A tryptophan on one of the target's strands marks this binding site, where a helical face bearing aromatic and aliphatic side chains meets the edge of a sheet. The target is an Escherichia coli protein, and the binder is a 90-residue minibinder. Every structure and binding effect described here is inferred by computation, and none has been observed.

Target sequence: MASATSENTSSTKNEAQTVLSERSLKAEQRGMEIMDDMQYARLALFSGDTGAADKLINRAEDLLKSDDKTWETVVRKDKKTPQEGDVYIIINSSLMLSEDFTVTPEKQKAIDEANKKLDKGDKKGAIDVLHLAGIDISETQWLMPLKQTQKKVNSAQKLMSEGKYYEANLALKGAEDGVITDTVSLNEGD

Starting binder: MSLQEKARELLKELRKMPYEEGRAKAEEFIEEVAAEKLEEVLEAMEESGDDEYNEWLYDRGMAEIEDFKETMRFMFKPYWTANRVVPPLR

The predicted pose of the binder on its target:
């Protein structure tokens, strides 16, 4: 019965953790979608496809207008933004192998399993699999400043309406340039 | 197919292959597009024949190509890290 008791406790905790992970993954995907739309708009402008660029910029703006609850699980309150009253949100995270990593068939199998768990939003399970295989990892997060990005996208919209396509592209580049990374080692515990 | 559509489809394919193979294909795409843009710039300069205007065309074209490469490499970094176990970026 110790196994059953552990299984029940573990199952309940895993269900709660899975729900939280799914919310975080969905929020990260929306943030990544905003960044993708801006970047694809820049490619459209590069090739002279101003109609496609306009649609992508407008979609990015619409996604940015999401309510406060959308971003709740991915806000990094500990990171100071250039603009007062702004926040960084996590739009992407990854598990990064150490620079001295040497692959073996056993370790590659663990990496493949971890990636399957990440596809399901099970970050904790992925970390556990890698640690059990003796693989050192860190987490790298890409952070996007919400208000600063909104301001740059709005500026790009205005410039597009004025036919100033090169300048609109530069405004979108300014939004890209606001993204930062943050990396934390996961080797030492919790 | 538009440039942004080609890039979107490429990124989907890159996520299905080993990291180093995907990185190599990404760079190949970037250089191919850059070469096509450069050819367009050079053709415009030949049609113009105006030395002063051609300096402007070349400078603007090279700046646009450099910006394009930076954008594509930035787009591909999130592909490398997006919810996956990845080797260190180099």
């Amino acid at each position: 019965m110790a196994s059953a008791t552990s299984e029940n406790t573990s199952s309940t905790k895993n269900e709660a953790q899975t729900v939280l992970s799914e919310r975080s993954l969905k929020a990260e995907q929306r943030g990544m979608e905003i960044m993708d739309d801006m970047q694809y708009a820049r490619l459209a402008l590069f090739s002279g496809d101003t109609g496609a660029a306009d649609k992508l910029i407008n979609r990015a703006e619409d996604l940015l207008k999401s309510d406060d609850k959308t971003w709740e699980t991915v806000v990094r309150k500990d990171k100071k933004t250039p603009q007062e009253g702004d926040v960084y949100i996590i739009i992407n995270s990854s598990l990064m192998l150490s620079e001295d990593f040497t692959v073996t068939p056993e370790k590659q199998k663990a990496i493949d399993e971890a990636n399957k768990k990440l596809d399901k939003g099970d970050k904790k399970g992925a970390i556990d699999v890698l640690h059990l295989a003796g693989i050192d990892i860190s987490e790298t997060q890409w952070l996007m400043p919400l208000k600063q990005t909104q301001k740059k996208v709005n500026s790009a919209q205005k410039l597009m309406s004025e036919g100033k396509y090169y300048e609109a592209n530069l405004a979108l580049k300014g939004a890209e340039d606001g993204v930062i990374t943050d990396t934390v080692s996961l080797n030492e515990g919790d | 197919m538009s440039l942004q559509e080609k890039a979107r489809e490429l990124l989907k394919e890159l996520r299905k292959m080993p990291y180093e193979e995907g990185r190599a294909k990404a760079e190949e795409f970037i250089e191919e597009v850059a070469a096509e843009k450069l050819e367009e710039v050079l053709e415009a300069m030949e049609e113009s024949g105006d030395d002063e205007y051609n300096e402007w065309l070349y400078d603007r074209g090279m700046a646009e190509i450099e910006d394009f490469k930076e954008t594509m490499r930035f787009m591909f970094k999130p592909y490398w890290t997006a919810n996956r176990v990845v080797p260190p970026l180099r």

Binder helices 1 and 3 lie against the target's helices, and the final loop runs along a target strand. Changes always name binder residues. Each mutant is made from, and compared with, the best design so far, initially the starting binder.

What does P88->F do in the final loop?

Prediction: The modelled interface holds steady. Proline rests against target L97 and E99, whereas phenylalanine reaches M96, S98 and E99 and makes a backbone hydrogen bond with L97. Losses elsewhere, including binder P78's contact with target M32, may offset these gains. The starting design stays.

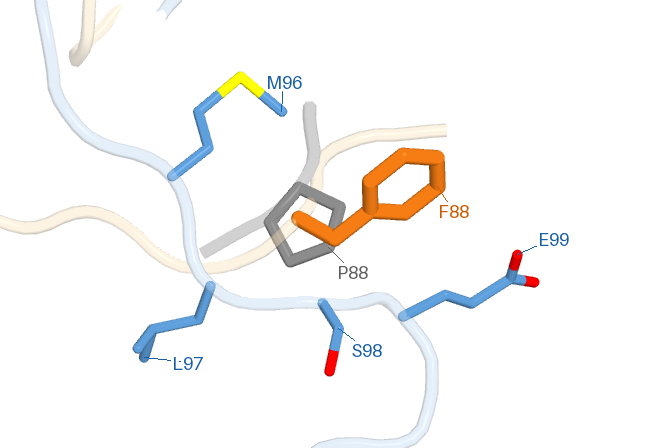
P88->F beside target M96, L97, S98 and E99, with the old side chain gray, the new one orange and target residues blue. These views use one predicted model apiece and draw its polar contacts as dashes; the discussion ignores those that don't recur across predictions.

How does R60->Q/F74->W/M75->A/V86->S fare?

Prediction: The modelled interface deteriorates sharply. In helix 3, Q60 lets go of target Y166, W74 loses phenylalanine's contacts with target M35 and W142, and the short A75 cannot reach target Y40. In the loop, S86 keeps its backbone bonds. Thinner nonpolar packing is a likely cause, though no single change can be blamed.

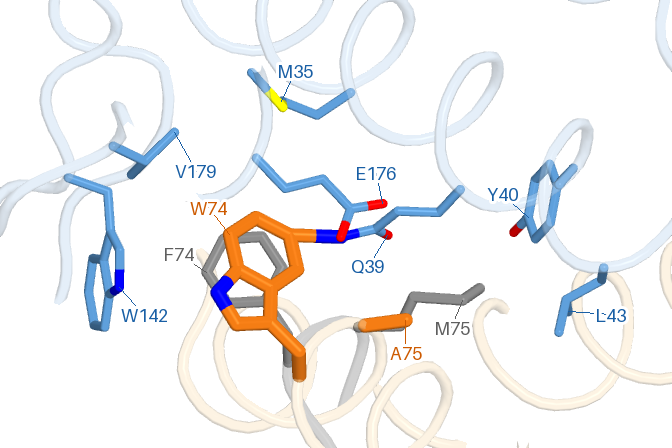
F74->W and M75->A among target M35, Q39, Y40 and W142.

What follows from the loop change P87->Y?

Prediction: There is little net effect on the modelled interface. Proline only grazes the target, while tyrosine lies against target L97, F101 and I111 and hydrogen-bonds to Q108. The extra contacts bring no clear benefit, and the change is not kept.

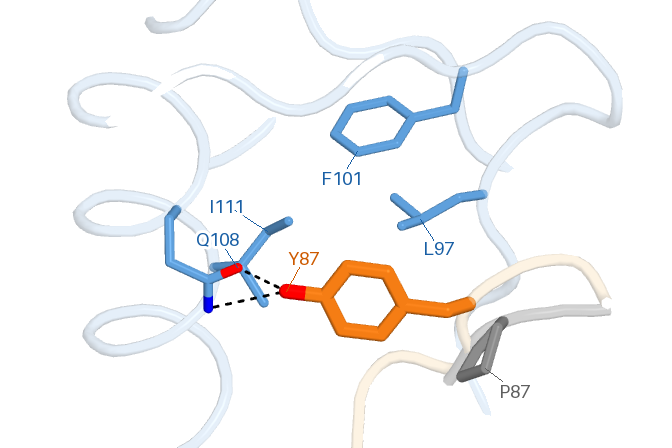
P87->Y near target L97, F101, Q108 and I111.

What happens with A7->Q in helix 1?

Prediction: A large deterioration of the modelled interface follows. Alanine sits lightly by target Y40 and L43, and glutamine presses against both, hydrogen-bonding to Y40. However, binder L3, Q4 and L11 lose contacts with target S47, D49 and Y40, respectively. The longer side chain may wedge the helix away.

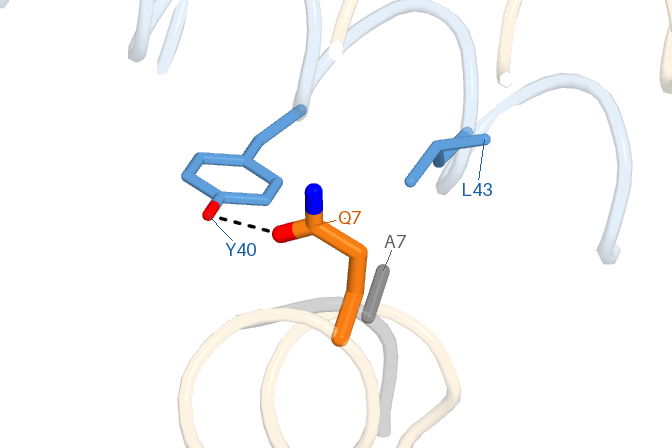
A7->Q facing target Y40 and L43.

How does the binder respond to L3->W/L11->I/K37->A/K77->R?

Prediction: Its modelled interface deteriorates greatly. In helix 1, L3 fits against target L43, F46 and S47, but tryptophan retains only L43, and I11 loses target Y40. A37 in helix 2 still meets target F46, while R77 in helix 3 leaves target W142. Any of these losses could contribute.

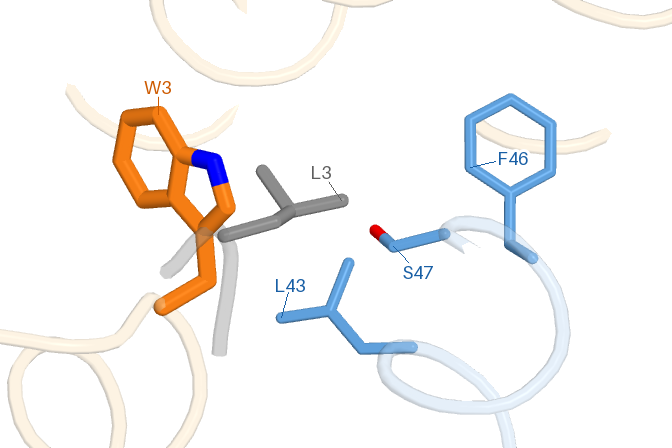
L3->W by target L43, F46 and S47.

What is the effect of T81->S at the end of helix 3?

Prediction: The modelled interface is essentially unchanged. Threonine hydrogen-bonds to target N92 and lies against S94, whereas serine only brushes them. Those threonine contacts appear dispensable, but the starting design remains the best design so far.

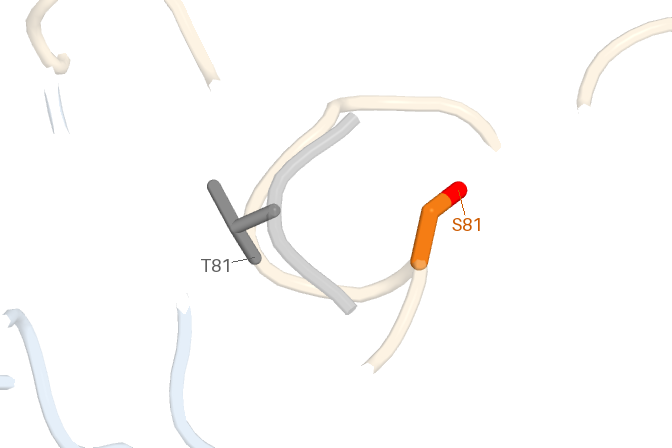
T81->S, with the old binder overlaid on the new pose.

Where does F68->W/K77->E/A82->R/N83->D lead?

Prediction: The modelled interface deteriorates markedly. In helix 3, W68 keeps phenylalanine's contacts with target L43 and F46, but E77 loses target W142. In the loop, R82 settles against target N92, while D83 gives up asparagine's backbone bond with target S93 and most of its contact with L118. The cause could lie in either region.

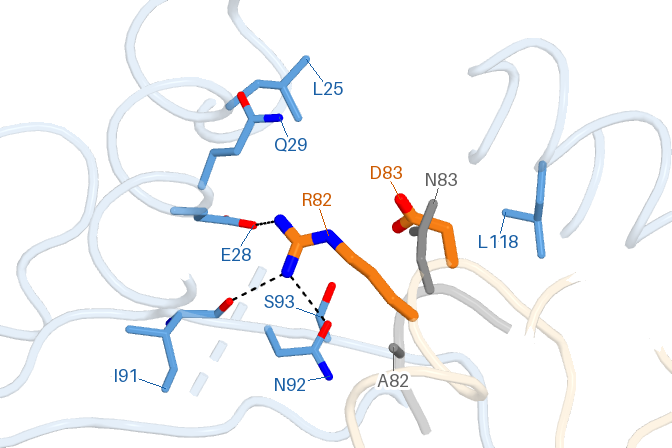
A82->R and N83->D near target N92, S93 and L118.

What does N83->D do alone?

Prediction: It leaves the modelled interface about level and is not kept. Aspartate again loosens the contacts with target S93 and L118. This suggests that the previous mutant's decline needed at least one of its other changes.

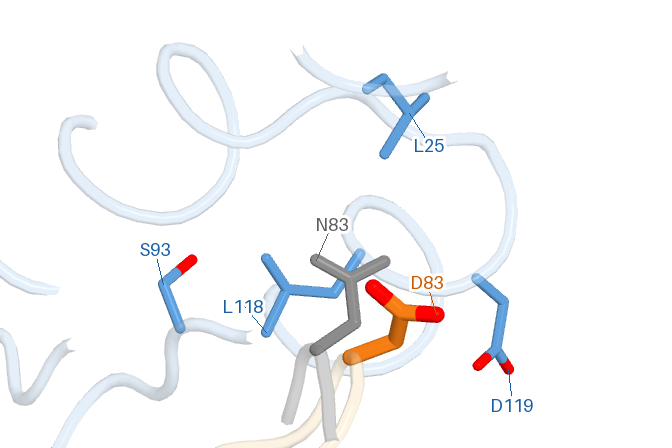
N83->D beside target L25, S93, L118 and D119.

What comes of R8->E/E70->S/R84->Q/R90->K?

Prediction: The modelled interface deteriorates. E8 in helix 1 still lies on target Y40, but S70 in helix 3 cannot keep glutamate's salt bridge to target K173. In the loop, Q84 loses the backbone bond with target L95, and K90 drops a faint contact with target E99. Weaker strand pairing is one possible contributor.

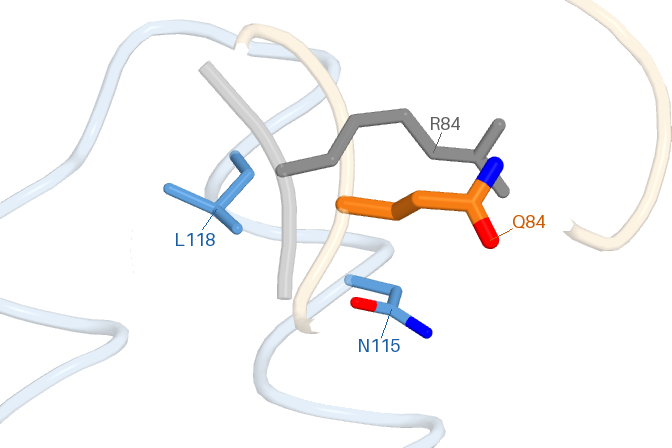
R84->Q near target N115 and L118.

How does L3->I affect helix 1?

Prediction: Here the modelled interface deteriorates. Isoleucine only skims target L43 and S47 and misses F46, all of which leucine contacts well. The two side chains are equal in size, so shape probably matters: branching next to the backbone puts the bulk in a different place.

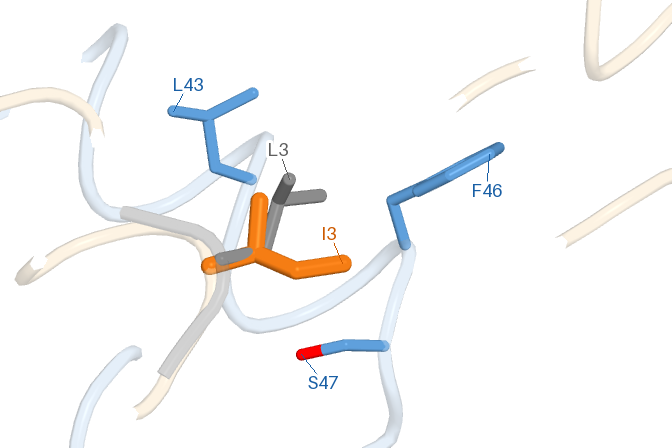
L3->I next to target L43, F46 and S47.

And L3->W by itself?

Prediction: The modelled interface deteriorates severely. The mutant cannot be placed reliably on the target, so its contacts are unknown. The ring may be too large for leucine's niche, and this change could be enough to explain the decline of the earlier mutant containing it.

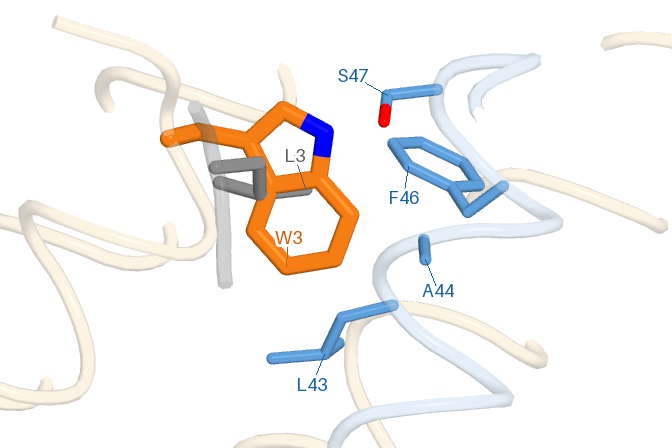
L3->W overlaid on the earlier design's pose, by target L43, A44, F46 and S47.

What results from R23->K/D67->S/T71->L/T81->S?

Prediction: The modelled interface improves. In helix 3, L71 trades threonine's hydrogen bond to target R42 for nonpolar contact with R42 and L43, while keeping Q39. S67 hydrogen-bonds to R42, which aspartate only grazed. S81 exchanges the bond to target N92 for a backbone bond to S94, and position 23 in helix 2 stays off the target.

The division of polar and nonpolar roles around target R42 may help, but no change can be credited alone. This mutant becomes the best design so far, and all its changes carry forward.

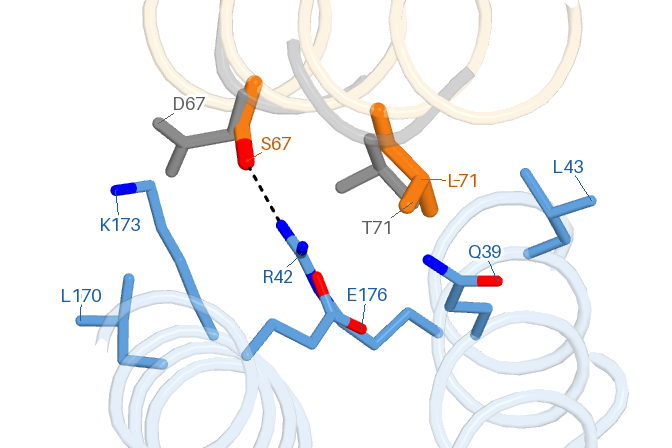
T71->L and D67->S among target Q39, R42, L43 and K173.

What does P78->K do in helix 3?

Prediction: This change improves the modelled interface and is carried forward. In the best design so far, P78 has no lasting target contact. Lysine lays its hydrocarbon stem against target M32 and W142, forms a salt bridge with D36 and hydrogen-bonds to Q39, while its backbone bonds to N92. A long side chain with a charged tip seems suited to this nonpolar patch with a polar rim. Removing proline may also steady the helix.

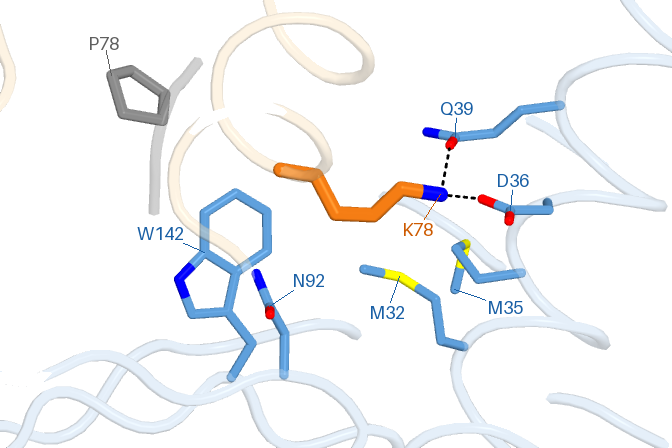
P78->K among target M32, D36, Q39, N92 and W142, with the old binder overlaid on the new pose.

How does E64->L/I65->W/F68->S/E70->I fare in helix 3?

Prediction: The modelled interface deteriorates drastically, and no dependable pose emerges. Beforehand, E64 lies against target F46 and Y166, F68 covers target L43 and F46, and I65 and E70 make only light contact. Losing the F68 ring or crowding the patch with W65 could be responsible, but there are no new contacts to check.

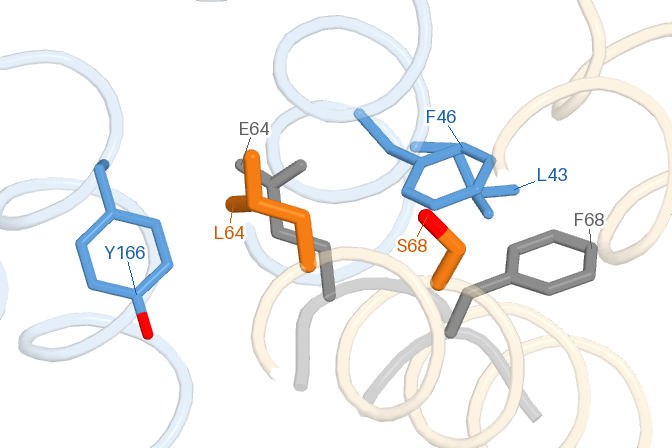
E64->L and F68->S overlaid on the earlier design's pose, near target L43, F46 and Y166.

What happens with E70->Q/N83->I/V85->Y/R90->K?

Prediction: The modelled interface deteriorates steeply. Position 70 still only brushes target K173, but the loop loosens. I83 loses asparagine's hydrogen bonds to target S93 and L118. Y85 leaves valine's seat among target L97, I111 and N115 for L118, and K90 loses arginine's salt bridge to target E99. Binder R84 also unpairs from target L95, suggesting that the loop no longer fits the strand edge.

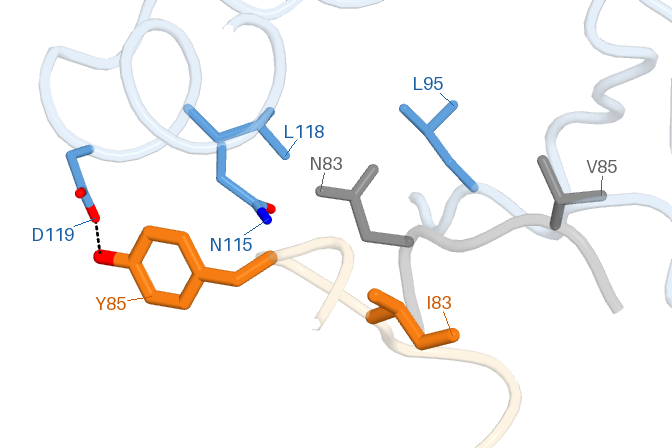
V85->Y and N83->I near target L95, N115 and L118, with the old binder overlaid on the new pose.

What is the outcome of E32->D/S67->D/L71->T/K78->M?

Prediction: The modelled interface stays much the same, and the mutant is not kept. Position 32 in helix 2 remains off the target. The restored D67 forms a salt bridge with target R42, and T71 gives up target L43 but hydrogen-bonds to R42 and E176. M78 loses lysine's contacts with target D36, Q39 and W142, yet lies against M32, M35 and N92. Evidently the salt bridge to D36 is not essential in this combination.

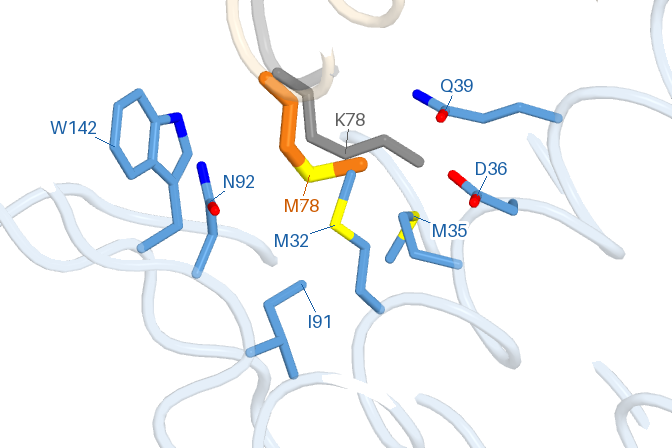
K78->M among target M32, M35, D36, N92 and W142.

What follows from A63->P/E64->H/R84->A/V85->H?

Prediction: A large deterioration of the modelled interface results, and the binder shifts position. P63 puts proline inside helix 3, while H64 loses target Y166 and only grazes F46. In the loop, A84 loses the backbone bond with target L95, and H85 abandons target L97 and I111. Both a distorted helix and a loosened loop are plausible causes.

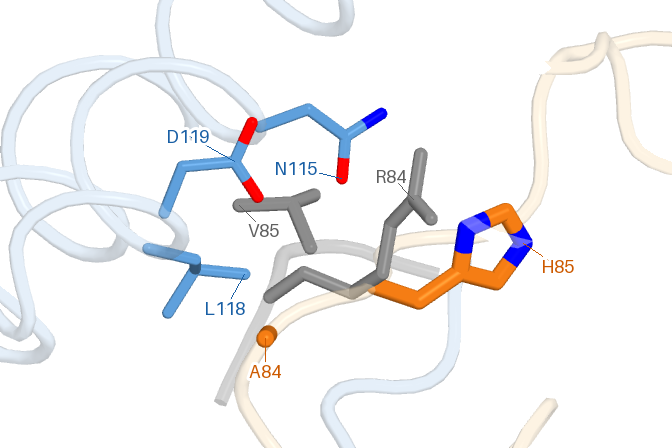
V85->H and R84->A near target N115, L118 and D119, with the old binder overlaid on the new pose.

What does Q4->E do in helix 1?

Prediction: The modelled interface shows no clear change, and glutamine stays. Glutamate keeps the contact with target Y40, but loses A44 and replaces the hydrogen bond to D49 with a close approach of like charges. The contacts do not explain why this costs so little.

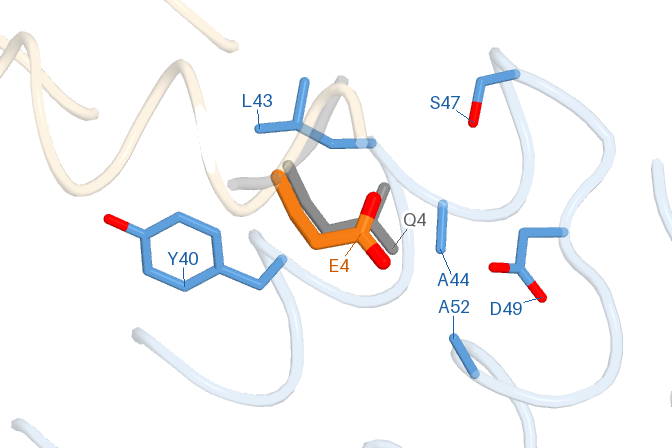
Q4->E near target Y40, A44 and D49.

The best design overall carries R23->K/D67->S/T71->L/P78->K/T81->S. Its modelled interface is confidently predicted and greatly improved over the start.

Final binder: MSLQEKARELLKELRKMPYEEGKAKAEEFIEEVAAEKLEEVLEAMEESGDDEYNEWLYDRGMAEIESFKELMRFMFKKYWSANRVVPPLR

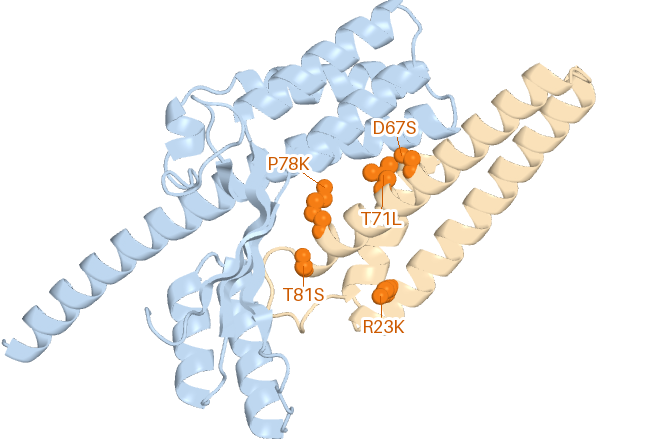
The whole final complex, with the target pale blue, the binder pale orange and side chains that differ from the start as orange spheres.

The predictions favor closely fitted nonpolar side chains against target Y40, L43 and F46. Binder position 3 prefers leucine to isoleucine or tryptophan, and position 7 prefers alanine to glutamine. Binder F68, F74 and M75 extend the packing toward target W142 and appear worth keeping, although they are altered only in groups.

Target R42 accepts serine with leucine, or aspartate with threonine, at binder positions 67 and 71. At position 78, the predictions favor a long, flexible side chain reaching target M32: lysine beats proline, and methionine serves comparably in the combination tried.

Along target S93 to L97, they favor backbone pairing by binder residues 83 to 86, with a compact valine at 85 against target L97 and I111. Mutants with rings at 85, or without the bond from 84, all have poorer modelled interfaces, though each carries other changes. Aromatic rings at 87 or 88 add little, and the main thing to avoid is bulk that displaces existing packing.